Designing a nanobody against a Desulfosarcina WGR domain-containing protein

The target is a WGR domain-containing protein from Desulfosarcina, possibly just one domain of it: MTEIAAVKIKKPRQLSLFPEIICSAYLVATESPRSAFYRIWIEANAGLFMVCKESGGNDKVIDQRAWSFDSLEDARKLFDRKVKSKSNPDRKSPRKYTIVYNI

The starting nanobody, numbered sequentially along its chain: QVQLQESGGGLVAAGGSLRLSCAASGNFSILILMGWYRQAPGKERELVASILVNGLASYADSVKGRFTISRDNAKNTVYLAMASLKPEDTAVYYCAANDPDDREVNLSGEGTFDYWGQGTQVTVSS

Modelled complex:
């Protein structure tokens, strides 16, 4: 059961075009030859919660994805799962990510 | 479901500017990702730019700094402002949008776009 309607109320006198960042995580792979990074965050905008992800190496973004949700709860579940999966020391990928921040 | 209609193409001298528009209509509440592709004669269709509903955009390296993608969500319209045009930009430009029921999008366009416009010709003379 999700309680999403009250969290998504937009103030009628403010139509903001700037996304509101709800949470954000940044991860790096210390052993990767291209200094791999992984950035993921949740934004609220226009009645949606967007999980956004950028990743790449050598300070270049190589992959950008987004997932849209009607509730913060569902967006948060995906965000947490992605961070946990990427920072898992037993993951199958040769890229071993460490969390720089998760706020 | 989604119908896309491009406009704004034409003939322009090198160094000139054009602004493409693409209006979306149909049975949907919002399109999460919209984008522009182009196809030159004898070449494969390539992504030019894409833009999320929140304004996050991605560009092909060949157009960075010269092209700007933008959108007006109230009108379900995406734009491509093209400046410093080169003869190499000559192509048919296609508008694209994701399936409104699909929650995941890739800004590179891979596996994302399901609806396409008819295309608008841009010709840059040298």
């Amino acid at each position: 059961m999700t309680e999403i309607a009250a969290v998504k109320i937009k103030k009628p006198r403010q139509l903001s075009l700037f996304p509101e960042i709800i949470c954000s995580a940044y991860l790096v792979a210390t052993e990767s030859p291209r200094s791999a990074f992984y950035r993921i965050w949740i934004e609220a905008n226009a009645g949606l919660f967007m999980v956004c992800k950028e990743s790449g190496g050598n300070d270049k973004v190589i992959d950008q994805r987004a997932w849209s949700f009607d509730s913060l709860e569902d967006a948060r579940k995906l965000f947490d799962r992605k961070v946990k999966s990427k920072s898992n020391p037993d993951r199958k990928s040769p890229r071993k990510y460490t969390i720089v921040y998760n706020i | 479901q989604v119908q896309l209609q491009e406009s704004g193409g034409g003939l322009v001298a090198a160094g000139g500017s054009l602004r493409l528009s693409c209006a979306a209509s149909g049975n949907f509440s919002i399109l999460i990702l919209m984008g522009w592709y182009r196809q030159a004669p004898g070449k494969e269709r390539e992504l030019v730019a894409s833009i999320l509903v929140n304004g996050l955009a991605s560009y092909a390296d060949s157009v960075k700094g010269r092209f700007t993608i933008s959108r007006d969500n109230a009108k379900n319209t995406v734009y491509l402002a093209m400046a410093s045009l080169k003869p190499e930009d000559t192509a048919v430009y296609y508008c694209a949008a994701n399936d409104p029921d699909d929650r995941e999008v890739n800004l590179s366009g891979e596996g994302t776009f399901d609806y396409w416009g008819q295309g608008t010709q841009v010709t840059v003379s040298s």

All structures here are computed, not measured, as is every verdict on whether a swap strengthens, weakens or maintains binding.

1. V105T changes a CDR3 valine that packs on target A66 and shares a backbone hydrogen bond with it. The design ranks worse than its parent, the starting nanobody, and has no reliable pose. Threonine has nearly the shape of valine, so the likely trouble is a hydroxyl where a methyl met a nonpolar surface.

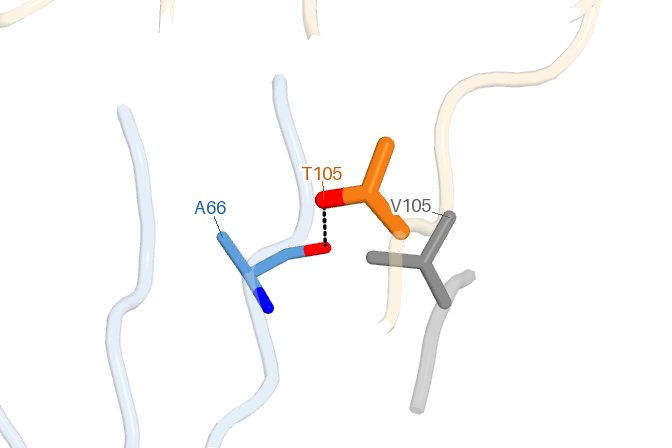
V105T beside target A66, with the old side chain in gray, the new one in orange and target residues in blue. Here and below, any dashes link polar atoms that lie close in one sampled model; the description keeps to bonds found in a majority of the models.

2. L52D replaces a CDR2 leucine resting on target M50 and A66. It comes out far behind in the prediction, and the model cannot place it with confidence. Burying a carboxylate against these nonpolar residues would probably strip away its water without supplying a partner for the charge.

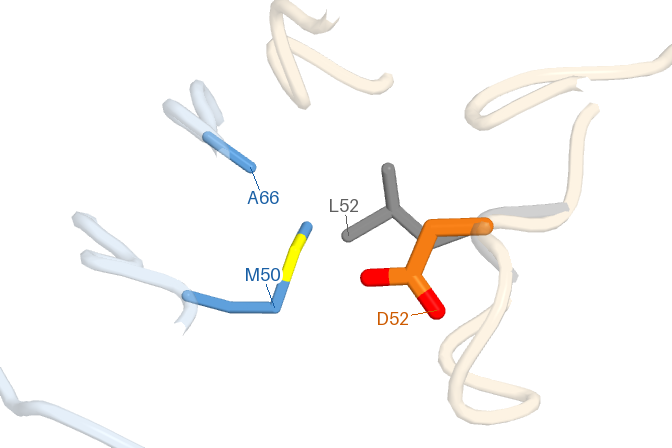
L52D laid onto the parent's pose, with target M50 and A66.

3. L56I alters a CDR2 residue that only grazes target E54 and Q64. The ranking is about level, so the parent stays. The isoleucine packs on target W41, a reminder that a new contact in a model need not bring a predicted gain.

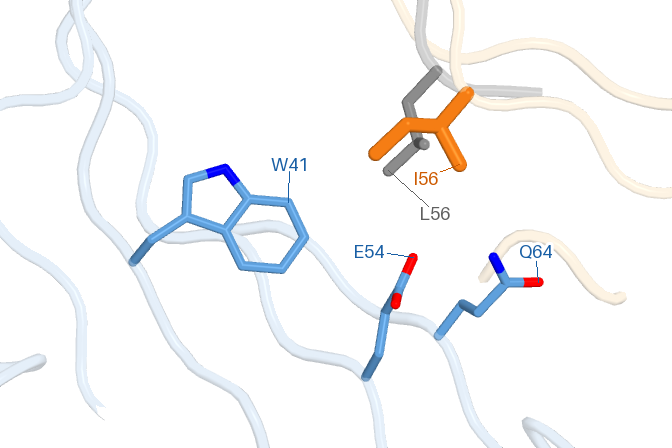
L56I with target W41, E54 and Q64.

4. L107F enlarges a CDR3 residue that lies against target Q64 and hydrogen-bonds to it, backbone to backbone. This design roughly ties with the parent and is not kept. Phenylalanine preserves those contacts and reaches target R65. Binder L56 now packs on target W41, and binder S108 meets target D63 and bonds to the Q64 backbone, but binder L52 leaves target M50. The gains and the loss may cancel.

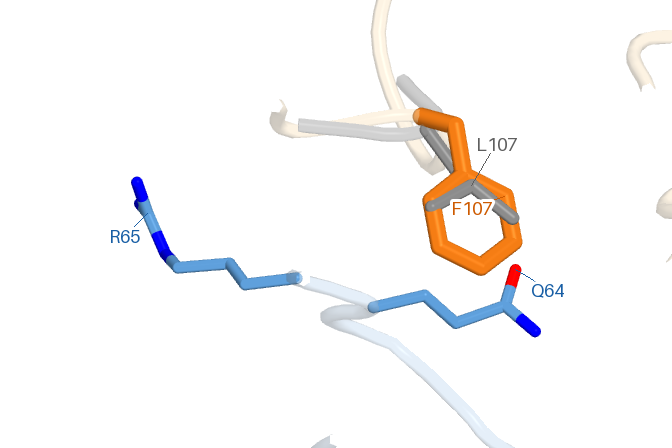
L107F with target Q64 and R65.

5. E104V removes a CDR3 glutamate that forms a salt bridge with target R65 and both packs on and hydrogen-bonds to target W67. The design ranks worse, with no dependable pose. Valine is short and uncharged, so it presumably cannot replace either the glutamate's reach or its polar bonds.

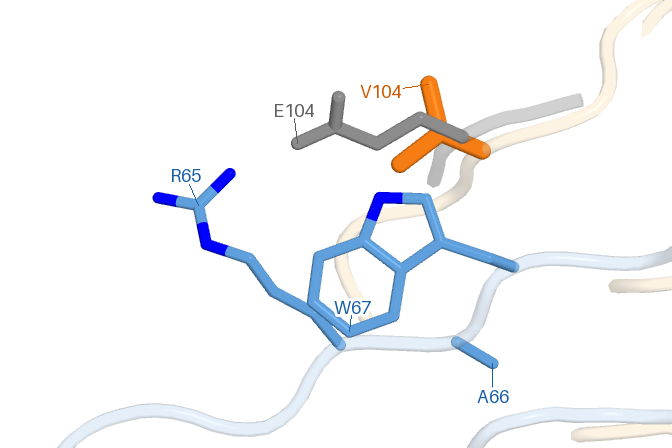
E104V with target R65, A66 and W67.

6. S58N lengthens a CDR2 side chain that just brushes target Q64. The prediction hardly moves, and the parent is retained. Asparagine makes equally little contact, which suggests that either small polar residue suits this edge of the site.

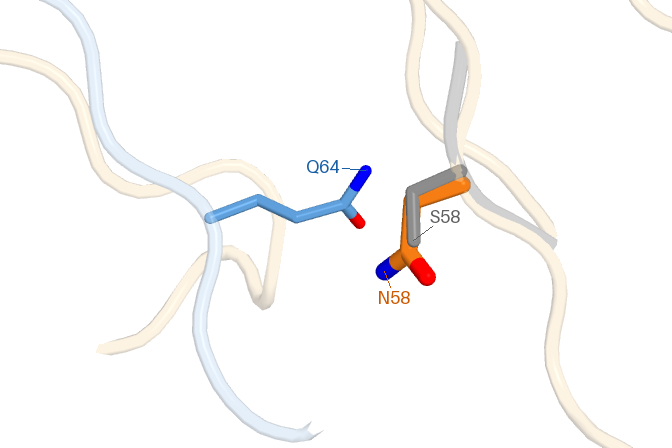
S58N beside target Q64.

7. L56F puts an aromatic ring in place of the CDR2 leucine that skims target E54 and Q64. It falls behind the parent in the prediction, and its placement is uncertain. Since isoleucine is tolerated here, the ring's size or rigidity is a likelier problem than its hydrophobicity.

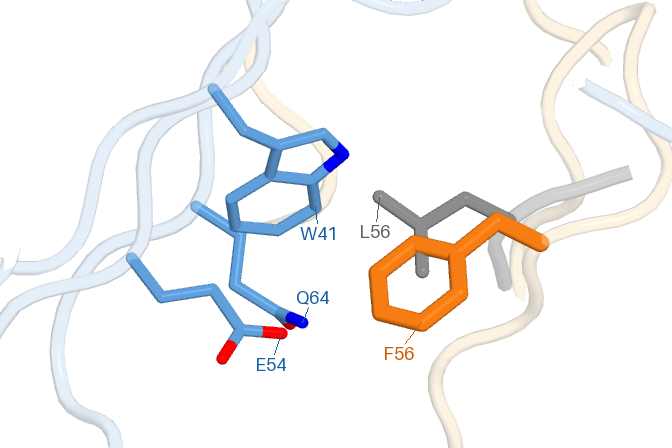
L56F with target W41, E54 and Q64.

8. N106Y swaps a CDR3 asparagine that packs against target R65. The result ranks worse and yields no trustworthy complex. Tyrosine can stack on arginine in principle, but its bulk may be hard to fit between binder residues 105 and 107, both bonded to the target's backbone.

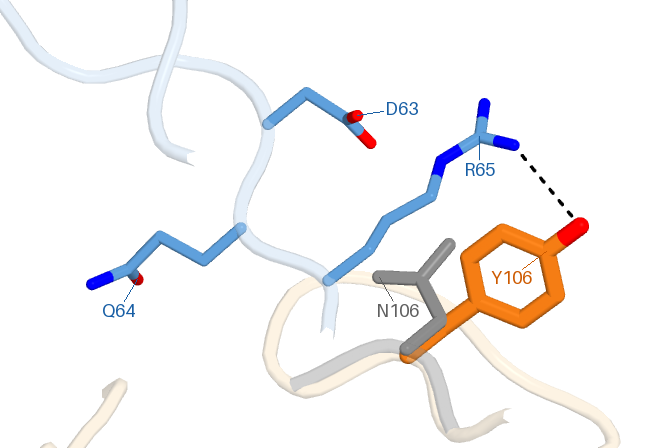
N106Y with target D63, Q64 and R65.

9. N106G takes away that same side chain, and with it the surface offered to target R65. The design comes out behind in the prediction, without a convincing pose. Glycine also frees the backbone, which may loosen a stretch that has to line up with a target strand.

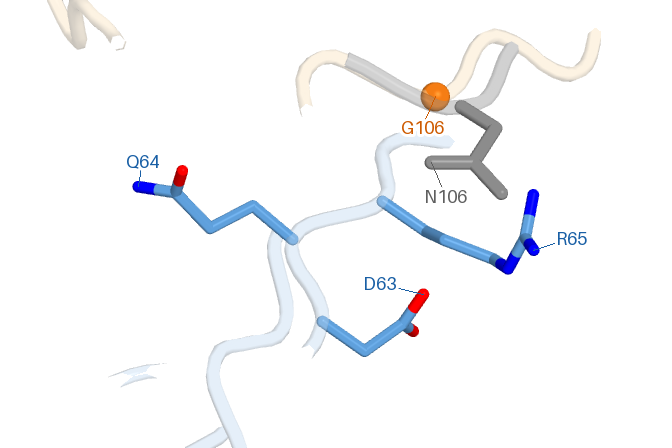
N106G with target D63, Q64 and R65.

10. L52S puts a small polar residue where the CDR2 leucine covers target M50 and A66. It ranks worse, and no reliable arrangement emerges. Serine is neutral, so charge alone cannot account for the aspartate result; losing nonpolar packing probably matters in both.

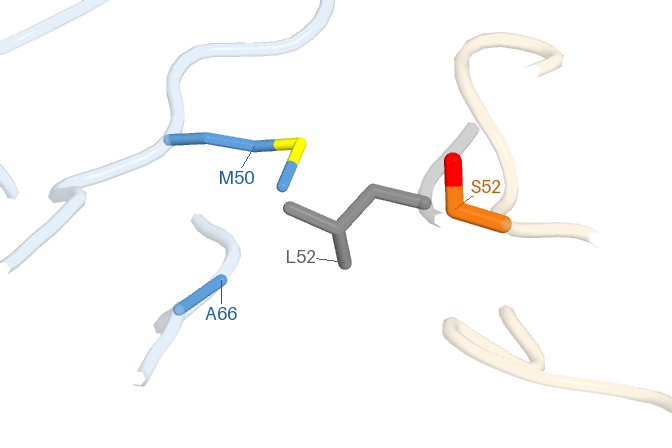
L52S with target M50 and A66.

11. L52H sets a polar ring at the same leucine's position over target M50 and A66. The prediction puts it far behind and leaves its pose unresolved. Bulk evidently is not enough: taken with aspartate and serine, histidine suggests that this patch needs a nonpolar partner.

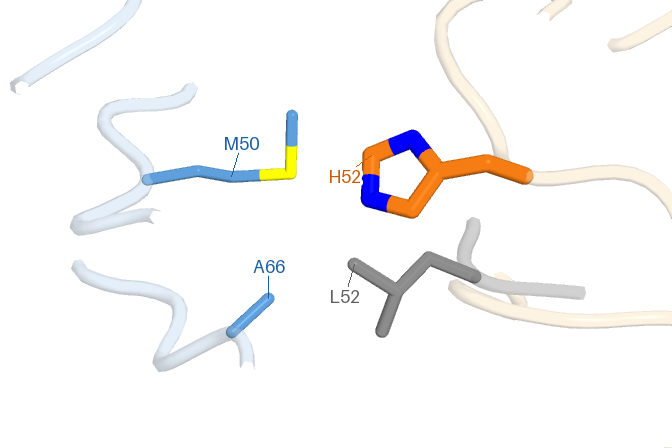
L52H with target M50 and A66.

12. R103L replaces a CDR3 arginine that makes a salt bridge with target D70 and a backbone hydrogen bond with target S68. This design ranks far better and becomes the parent. The salt bridge is gone, but the backbone bond survives. The new contacts appear in CDR1, where binder N27 bonds to the backbones of target K8 and K10, and binder S29 pairs its backbone with that of target R13. Removing a positive charge might ease the approach of this basic target loop, though the local contacts do not explain the gain.

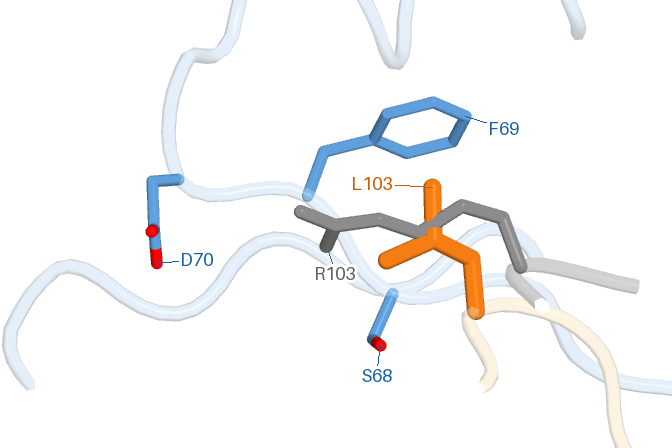
R103L with target S68, F69 and D70.

13. F28R changes a CDR1 phenylalanine that makes only glancing contact with target K10 and P12. Against the new parent it ranks far worse, with no credible pose. Arginine may be repelled by the lysine-rich target loop, or the phenylalanine may help shape CDR1. A residue can matter despite making little direct contact.

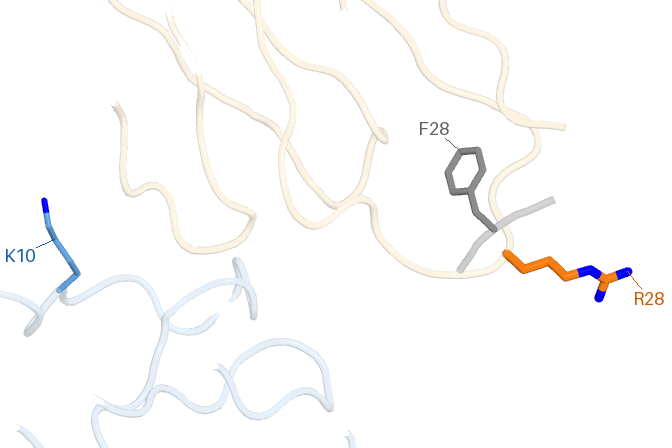
F28R beside target K10.

14. I32V trims a single carbon from a CDR1 residue packed against target L48 and S68. The design lands far behind in the prediction and cannot be placed reliably. So large an effect from so conservative a swap suggests a close fit that needs isoleucine's full length.

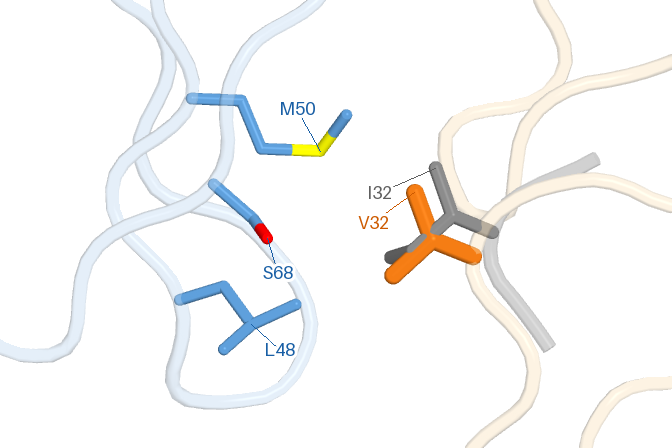
I32V with target L48, M50 and S68.

15. N106S shortens the CDR3 asparagine lying on target R65. It ranks about even with the parent, which stays. Serine still packs on R65, although binder I30 and L56 lose their packing on target R13 and W41, and binder S58 loses a hydrogen bond to target Q64. Unlike glycine, a small side chain seems sufficient here, and the lost contacts appear to count for little.

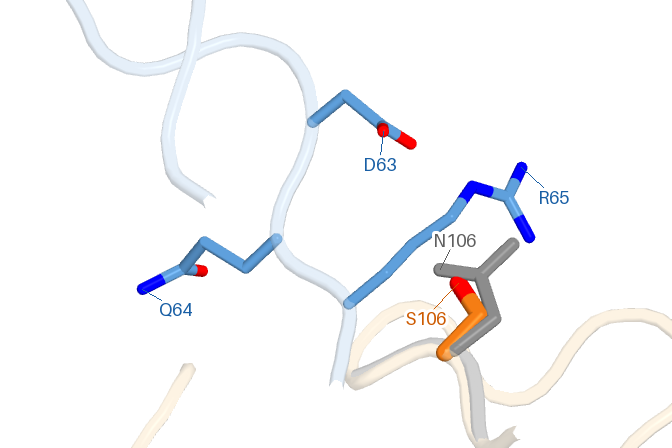
N106S with target D63, Q64 and R65.

16. N106I gives the same position, next to target R65, a branched nonpolar side chain. It comes out ahead in the prediction and is carried forward with R103L. Isoleucine packs on R65, while binder S108 gains packing on target D63 and a bond to the target I62 backbone, and the backbone of binder A57 bonds to target Q64. Binder I30 leaves target R13, and binder E104 loses its hydrogen bond to target W67. Isoleucine favors an extended backbone and can cover arginine's aliphatic stem, which may explain its advantage over flexible glycine, polar serine and asparagine, and bulky tyrosine.

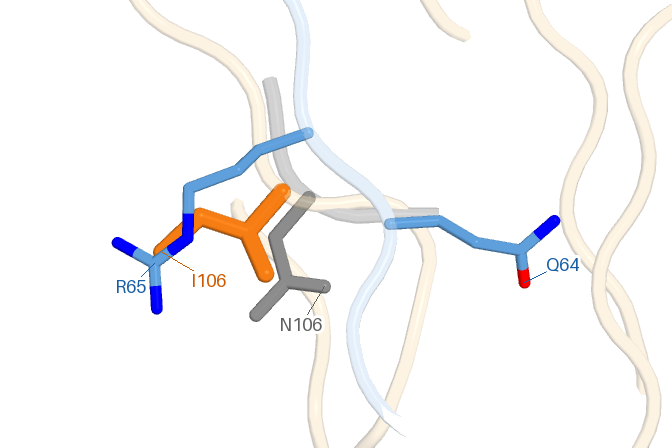
N106I with target Q64 and R65.

17. S29D introduces an acid at the CDR1 serine whose backbone bonds to that of target R13. The design ranks far worse, and its pose is uncertain. An acid looks attractive near target K10, K11 and R13, but it may crowd or distort the backbone pairing. The contacts do not settle the cause.

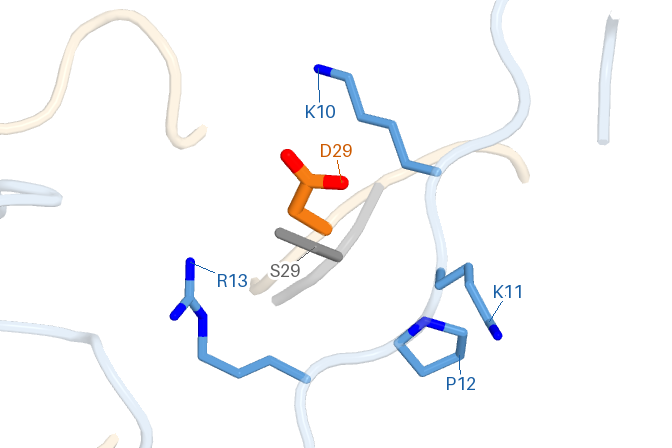
S29D laid onto the parent's pose, with target K10, K11, P12 and R13.

18. S108T adds a methyl to a CDR3 serine that packs on target D63 and hydrogen-bonds to the backbones of target I62 and Q64. It ranks better, and the swap is kept. Threonine retains the Q64 bond, gives up the I62 bond and packs along all of I62, D63 and Q64. Binder E104 regains its bond to target W67, while binder L56 loses packing on target E54 and binder A57 loses its bond to target Q64. The likely benefit is more packing surface with the hydroxyl still available.

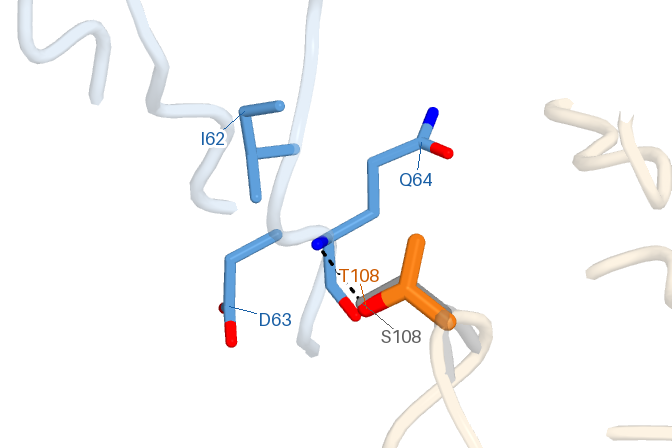
S108T with target I62, D63 and Q64.

The best design overall combines R103L, N106I and S108T. It ranks far better than the start, and its interface is predicted with confidence: QVQLQESGGGLVAAGGSLRLSCAASGNFSILILMGWYRQAPGKERELVASILVNGLASYADSVKGRFTISRDNAKNTVYLAMASLKPEDTAVYYCAANDPDDLEVILTGEGTFDYWGQGTQVTVSS

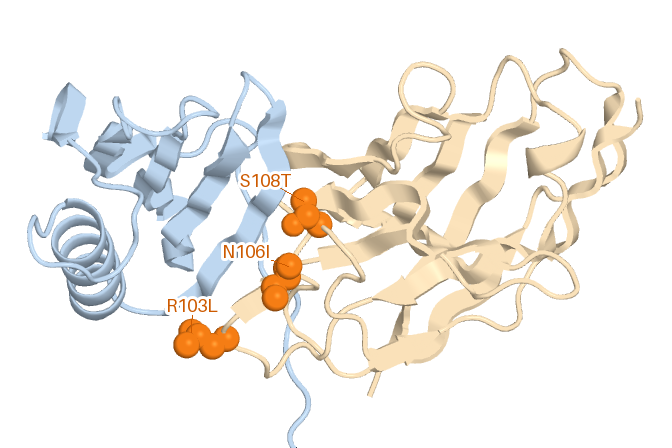
The whole final complex, with the target in pale blue, the binder in pale orange and side chains that differ from the start as orange spheres.

The predictions favor a CDR3 that runs along the target strand from I62 to S68, with the backbones of binder residues 103, 105 and 107 bonded to target S68, A66 and Q64. Along this stretch they prefer leucine to arginine at binder position 103, glutamate at 104 for target R65 and W67, nonpolar valine at 105, isoleucine at 106 and threonine at 108. Position 107 accepts leucine or phenylalanine.

Beside that strand, the target's nonpolar patch of L48, M50 and A66 appears to want close hydrophobic packing, supplied by binder I32, L52 and V53. In CDR1, the predictions favor keeping F28 and a small, neutral S29, which with N27 holds the backbone of the target's basic loop. Binder N54 bonds to target E43 and binder D101 pairs with target K10 in the final model, but these, like N27 and V53, are untested by swaps. Binder positions 56 and 58 tolerate the conservative changes tried.

The predictions argue against polar residues at binder positions 52 and 105, shortening I32, losing the acid at 104, aromatic bulk at 56 or 106, glycine at 106, and the charges tried at 28 and 29.